# Side-chain swaps in a minibinder against a RiboL-PSP-HEPN protein

The target was a RiboL-PSP-HEPN domain-containing protein from Cyanophyceae.

Target sequence: MKNREVMRAKQKLDNLFEKVNHLPDDNELKAHWARYLCILVSGFIENSVRAIYSQYAKNKAIPNIANFVERKLDDLQNPKMEKILQLTGAFSLQWESNLRKATEGELKDAIDSIVANRNNIAHGQDVGITYATIKDYYEKAFKVIQMIENQCNP

Starting minibinder: MSREEIVEIFMKAFNLSEDFAATLFSLIFGIPDDRKDAIVSEETFKKEIRKLRDFLKENGYDVSVLDKYL

Structure prediction before any mutation:
């Protein structure tokens, strides 16, 4: 990962996961932290995808159009994998096809589960996501984010 | 107006590669890139070009290149 905004956010989130990891698994606070981490990871996915494509636009277009594209990318909110794939397709049909194939199954399921759990939390519903589960989903989500950057910076 | 006509306009107006002009088309109109046969009404095209012009003007960029499309 070479995008500096993504790297900084990744380091902050890794640090927080490590602190929460030290809590006993049966600790009531660890369950509360798992729910909060779900919200943070959902935001991390959104901001990272936006940051990668915004930088790509800055590399490919003069500042006026690159800034306009960045403005359009601000419309991305809490994307599930299909929304991410549609955005990828606006940049390249080949990137979308390759990303769709590479993320079928557990990677897509991880991103969709993060966003679904985040949406349930925002609606005041009880969410039973554990620390172990959100950590696993976070690692898978980052693999997808890395694939997106690799397409933009091969 | 066809997708191809609009992509060519973006290439010429902003000196963009065909690939990035197609990206700009998909982002502006919300039309998937696999819809190569997409048609945009002249009214819709001008509406979106006015939004682009207003953004560029607000941010201090020259907008004169867009005048002939409005």
């Amino acid at each position: 990962m070479k995008n500096r905004e993504v790297m900084r956010a990744k380091q902050k989130l890794d640090n927080l996961f490590e602190k929460v990891n030290h809590l006993p698994d049966d600790n009531e606070l660890k369950a509360h932290w798992a729910r909060y981490l779900c919200i943070l990871v959902s935001g991390f996915i959104e901001n990272s995808v936006r940051a990668i494509y915004s930088q790509y636009a800055k590399n490919k277009a003069i500042p006026n159009i690159a800034n306009f594209v960045e403005r359009k990318l601000d419309d991305l909110q809490n994307p599930k994998m299909e929304k991410i794939l549609q955005l990828t397709g606006a940049f390249s049909l080949q990137w979308e096809s390759n990303l769709r194939k590479a993320t079928e199954g557990e990677l897509k399921d991880a991103i969709d589960s993060i966003v679904a759990n985040r949406n349930n939390i925002a609606h005041g519903q009880d969410v039973g996501i554990t620390y172990a589960t959100i950590k696993d989903y976070y690692e898978k989500a980052f693999k997808v984010i890395q694939m997106i950057e690799n397409q933009c910076n091969p | 107006m066809s997708r191809e006509e609009i992509v060519e306009i973006f290439m010429k107006a902003f000196n963009l590669s065909e690939d990035f002009a197609a990206t700009l088309f998909s982002l502006i109109f919300g039309i998937p890139d696999d819809r190569k046969d997409a048609i945009v009404s002249e009214e819709t095209f001008k509406k979106e070009i006015r939004k682009l012009r207003d953004f560029l003007k607000e941010n201090g960029y020259d907008v004169s290149v867009l005048d002939k499309y409005l």

All structures and outcomes here were computed, and none was measured by experiment.

## Binder helices 2 and 3

The first round swapped L to F at position 52, which was predicted to leave a far weaker binder. In helix 3, L52 had rested against target F68, and the variant could not be placed reliably on the target. The larger, rigid ring probably did not fit the leucine's space. The starting design remained the template, the best design so far and the basis for the next swap.

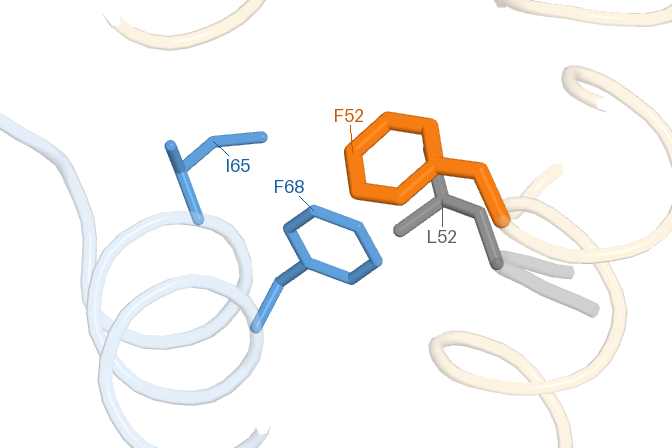
L to F at position 52 near target I65 and F68, with the old side chain gray, the new one orange and target residues blue. Each close-up shows one of several predicted models, with close polar atoms joined by dashes; some don't hold up in repeat predictions, and the text doesn't count them.

With F to R at position 20, the binder fell far below the template in the prediction. F20, in helix 2, had lain among target Y56, A57, K60, A61 and V69, whereas the arginine variant had no dependable binding mode. Burying a charge in that largely nonpolar site, beside a lysine, was presumably costly.

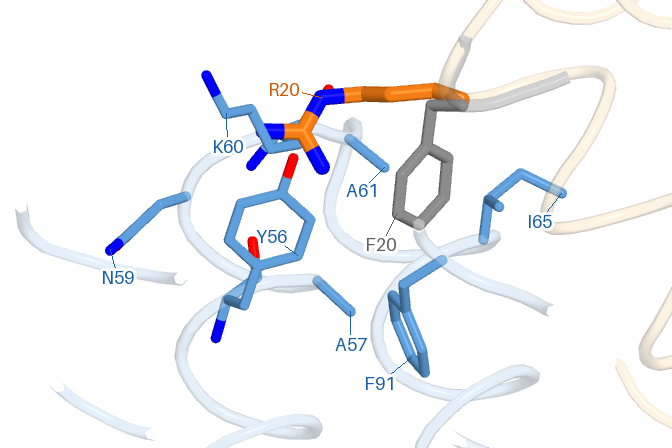
F to R at position 20, laid onto the earlier design's pose, with target Y56, A57, K60 and A61.

For T to W at position 23, predicted binding strength shrank sharply. This helix 2 threonine had touched target A90 and F91 and hydrogen-bonded to the A90 backbone. No trustworthy complex emerged with tryptophan, which removed the hydroxyl and was probably too bulky for so close an approach.

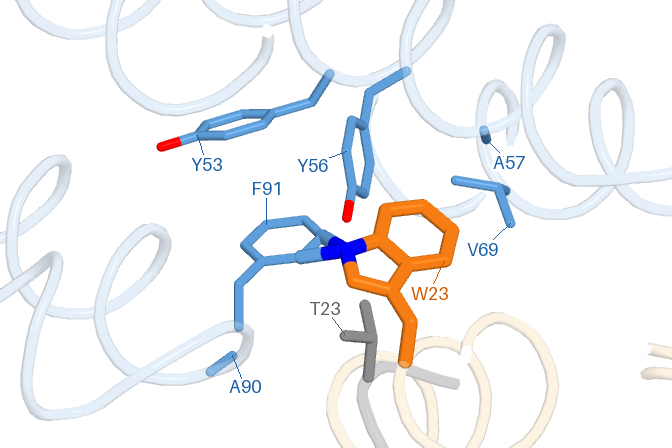
T to W at position 23, with target Y56, V69, A90 and F91.

When L to Y at position 27 was assessed, the modelled binder greatly underperformed the template. L27, a turn further along helix 2, had met target V69 and A90. The variant's placement was uncertain, but a long ring with a polar tip seemed ill suited to that small hydrophobic patch.

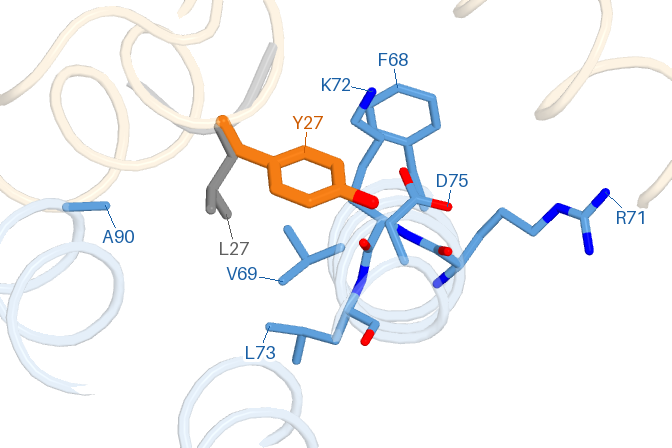
L to Y at position 27, laid onto the earlier design's pose, with target F68, V69, K72 and A90.

## The C-terminal loop and helix 1

Swapping V to S at position 63 was predicted to make a far stronger binder. Neither residue, in the loop after helix 3, kept a steady hold on the target, so the contacts did not explain the gain. Serine may have suited the loop's shape or solvent exposure better. S63 was carried forward in the template.

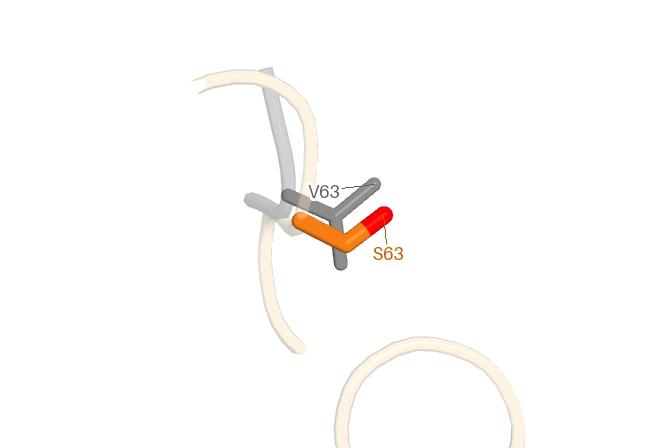
V to S at position 63, with no target residue near enough to draw.

With Y to Q at position 61, the binder was computed to lag far behind the new template. Y61, in the same loop, had leaned on target P63 and N64 and hydrogen-bonded to target N67. Glutamine kept only the N64 contact, its flexible amide apparently replacing neither the ring's surface nor the hydroxyl's reach.

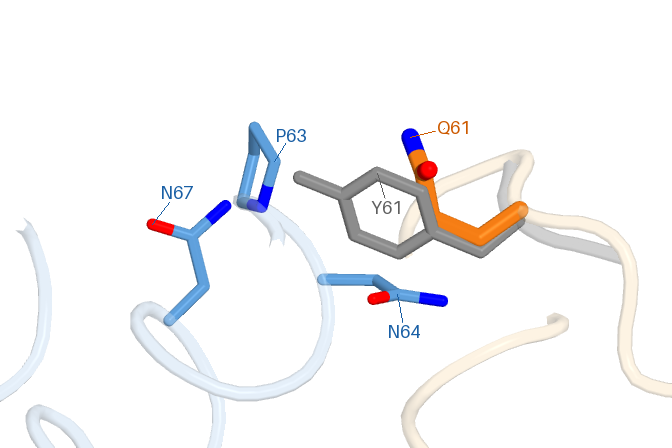
Y to Q at position 61, with target P63, N64 and N67.

For F to S at position 14, expected binding dropped steeply. F14 had reached from helix 1 to target I65, and the serine variant found no convincing position on the target. A small polar side chain probably left that isoleucine poorly covered.

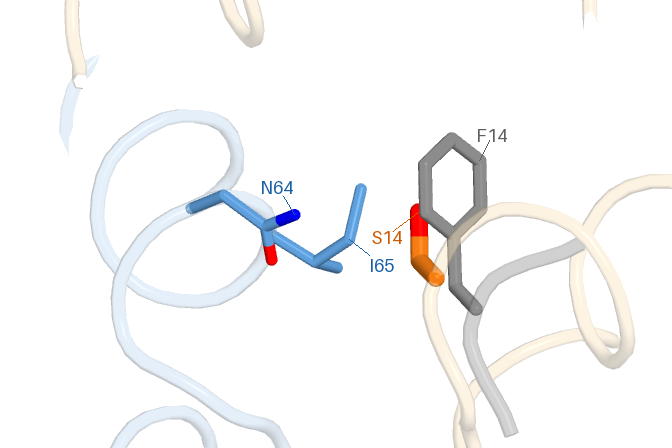
F to S at position 14, laid onto the earlier design's pose, with target N64 and I65.

The next round assessed F to W at position 14, and the modelled binder performed much like the template. Tryptophan kept the contact with target I65 and added target I62, while binder Y61 lost touch with target P63. A larger aromatic seemed tolerable but brought no net benefit, so F14 stayed.

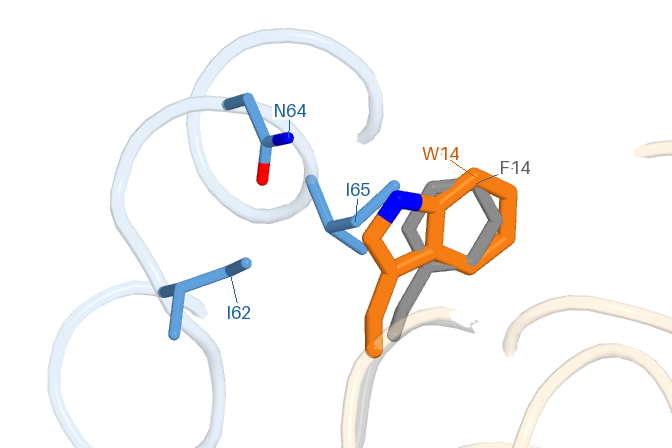
F to W at position 14, with target I62, N64 and I65.

## Helix 3 opposite target R71

Swapping K to D at position 51 gave a stronger binder in the prediction. The helix 3 lysine had made no lasting target contact, whereas aspartate formed a salt bridge with target R71. Binder L16 also picked up target I65. Turning a like charge into a complementary one was the likely cause, and D51 joined the template.

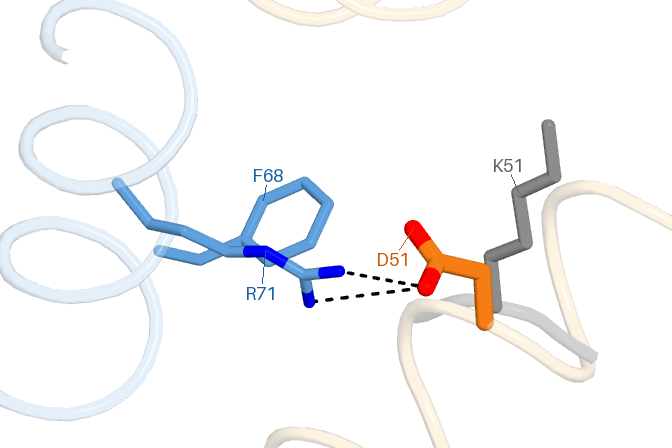
K to D at position 51, with target F68 and R71.

With F to Y at position 55, the binder was predicted to underperform the template by a wide margin. Both rings, a turn along helix 3, lay against target N67, F68 and R71, and tyrosine even added a hydrogen bond to the F68 backbone. The contacts therefore did not account for the loss. Stripping water from the hydroxyl may have cost more than the bond returned.

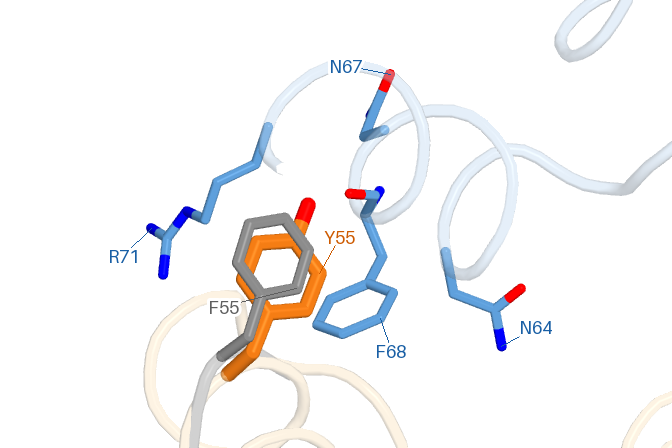
F to Y at position 55, with target N67, F68 and R71.

## Helices 1 and 2 opposite target I65 and V69

For F to H at position 14, computed binding strength fell greatly. Histidine still touched target I65, as phenylalanine had, so no lost contact explained it. Taken with serine and tryptophan, the result suggested that the position needed a large hydrophobic surface, which a smaller, polar ring could not supply.

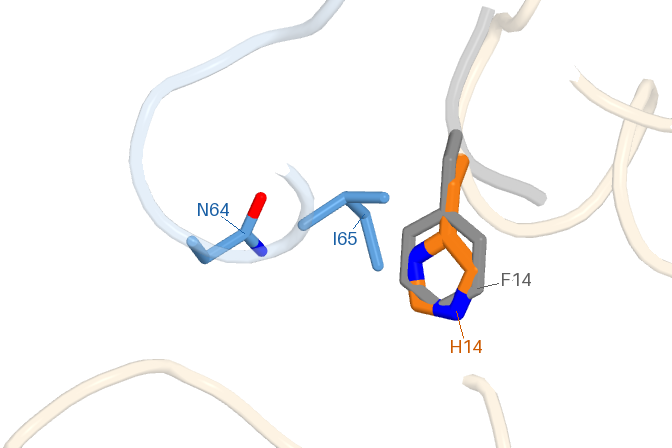
F to H at position 14, with target N64 and I65.

When L to Q at position 27 was assessed, the prediction was far poorer than the template's. Leucine's fit against target V69 and A90 gave way to a complex that could not be modelled with confidence. Glutamine is of similar size, which pointed to polarity as the problem.

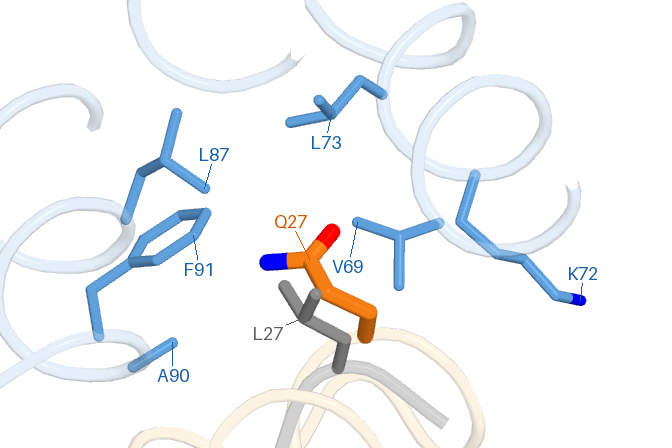
L to Q at position 27, with target V69, K72, A90 and F91.

Swapping L to V at position 27 was predicted to leave a much weaker binder. Valine touched target K72 instead of V69 and A90, and binder E48 and D51 gained salt bridges to that lysine. Meanwhile binder L16 lost target A61 and I65, and binder F20 lost target Y56. The shorter, branched side chain seemed to let the binder shift, with the new charge pairs failing to repay the lost packing.

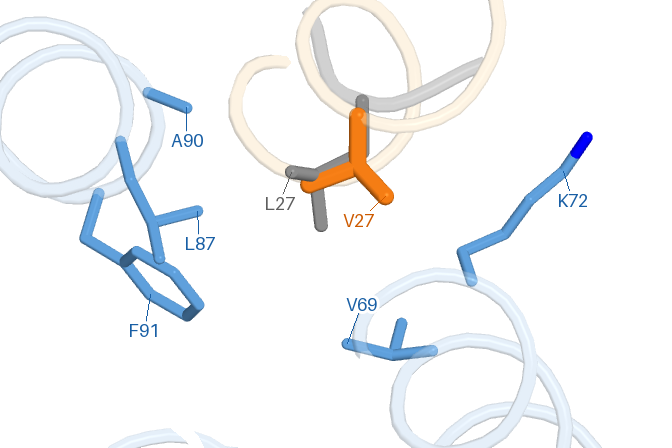
L to V at position 27, with target V69, K72 and A90.

## The loops after helices 2 and 3

With D to R at position 33, the modelled binder outperformed the template. In the loop after helix 2, aspartate had touched only target L93. Arginine kept that contact, extended over target G89, A90 and F91, and hydrogen-bonded to the A90 backbone. Its length and donor groups probably suited the end of this target helix, where backbone carbonyls tend to be available. R33 was carried forward.

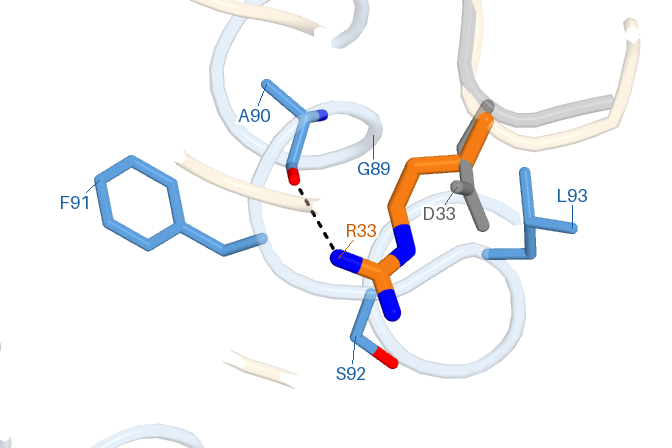
D to R at position 33, with target G89, A90, F91 and L93.

For Y to L at position 61, predicted binding weakened. Leucine stayed against target N64 but gave up tyrosine's contact with target P63 and its hydrogen bond to target N67. Glutamine had lost the same interactions, suggesting that neither hydrophobicity nor polarity alone could stand in for tyrosine.

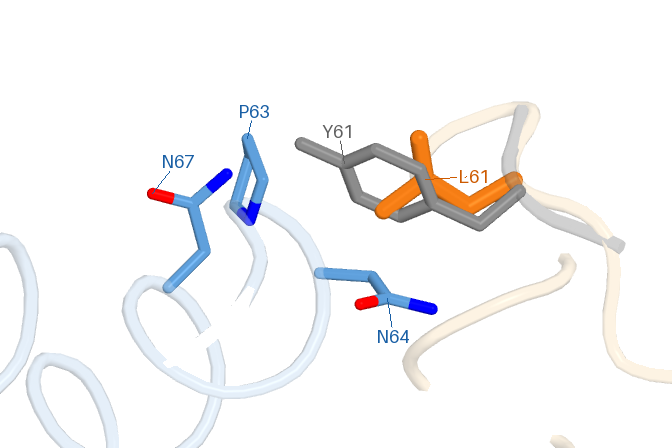
Y to L at position 61, with target P63, N64 and N67.

When R to K at position 35 was assessed, the binder roughly matched the template in the prediction. Neither side chain, in the loop after helix 2, engaged the target consistently, although binder R33 lost its contact with target G89. Keeping the positive charge probably made this a mild change, and R35 was retained.

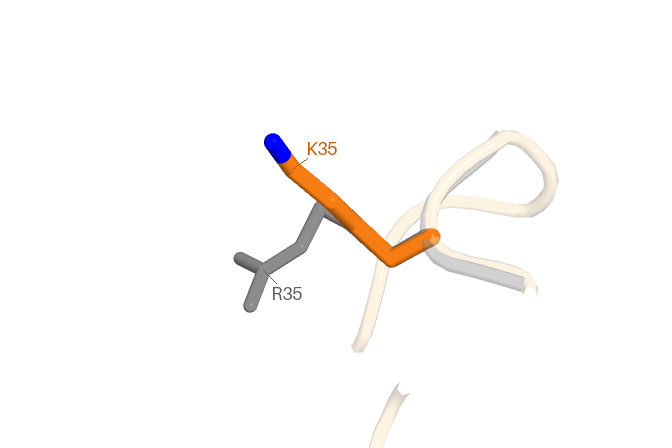
R to K at position 35, with no target residue near enough to draw.

## The whole interface

The best design combined V to S at position 63, K to D at position 51 and D to R at position 33. It was predicted to bind far better than the start, with a confidently modelled interface.

Its sequence: MSREEIVEIFMKAFNLSEDFAATLFSLIFGIPRDRKDAIVSEETFKKEIRDLRDFLKENGYDSSVLDKYL

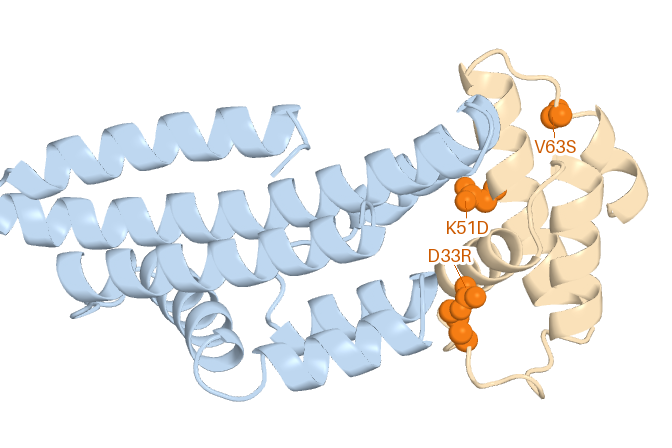
The final complex, with the target pale blue, the binder pale orange and the side chains changed from the start as orange spheres.

The predictions favored a closely fitted hydrophobic center over target I65, F68, V69 and A90. On the binder, that meant phenylalanine at positions 20 and 55, leucine at 27 and 52, and a large hydrophobic ring, F or W, at 14. Position 23 did better with a compact threonine bonded to the target backbone than with tryptophan.

Around that center, they favored tyrosine at binder position 61 to reach target P63 and N67, aspartate at 51 opposite target R71, and arginine at 33 to reach the target A90 backbone. Serine was preferred to valine at binder position 63, even without a steady contact. They argued against adding charge or polar groups to the center, adding bulk at positions 23, 27 or 52, and shortening the side chain at 27, even where a central swap brought a new hydrogen bond or salt bridge.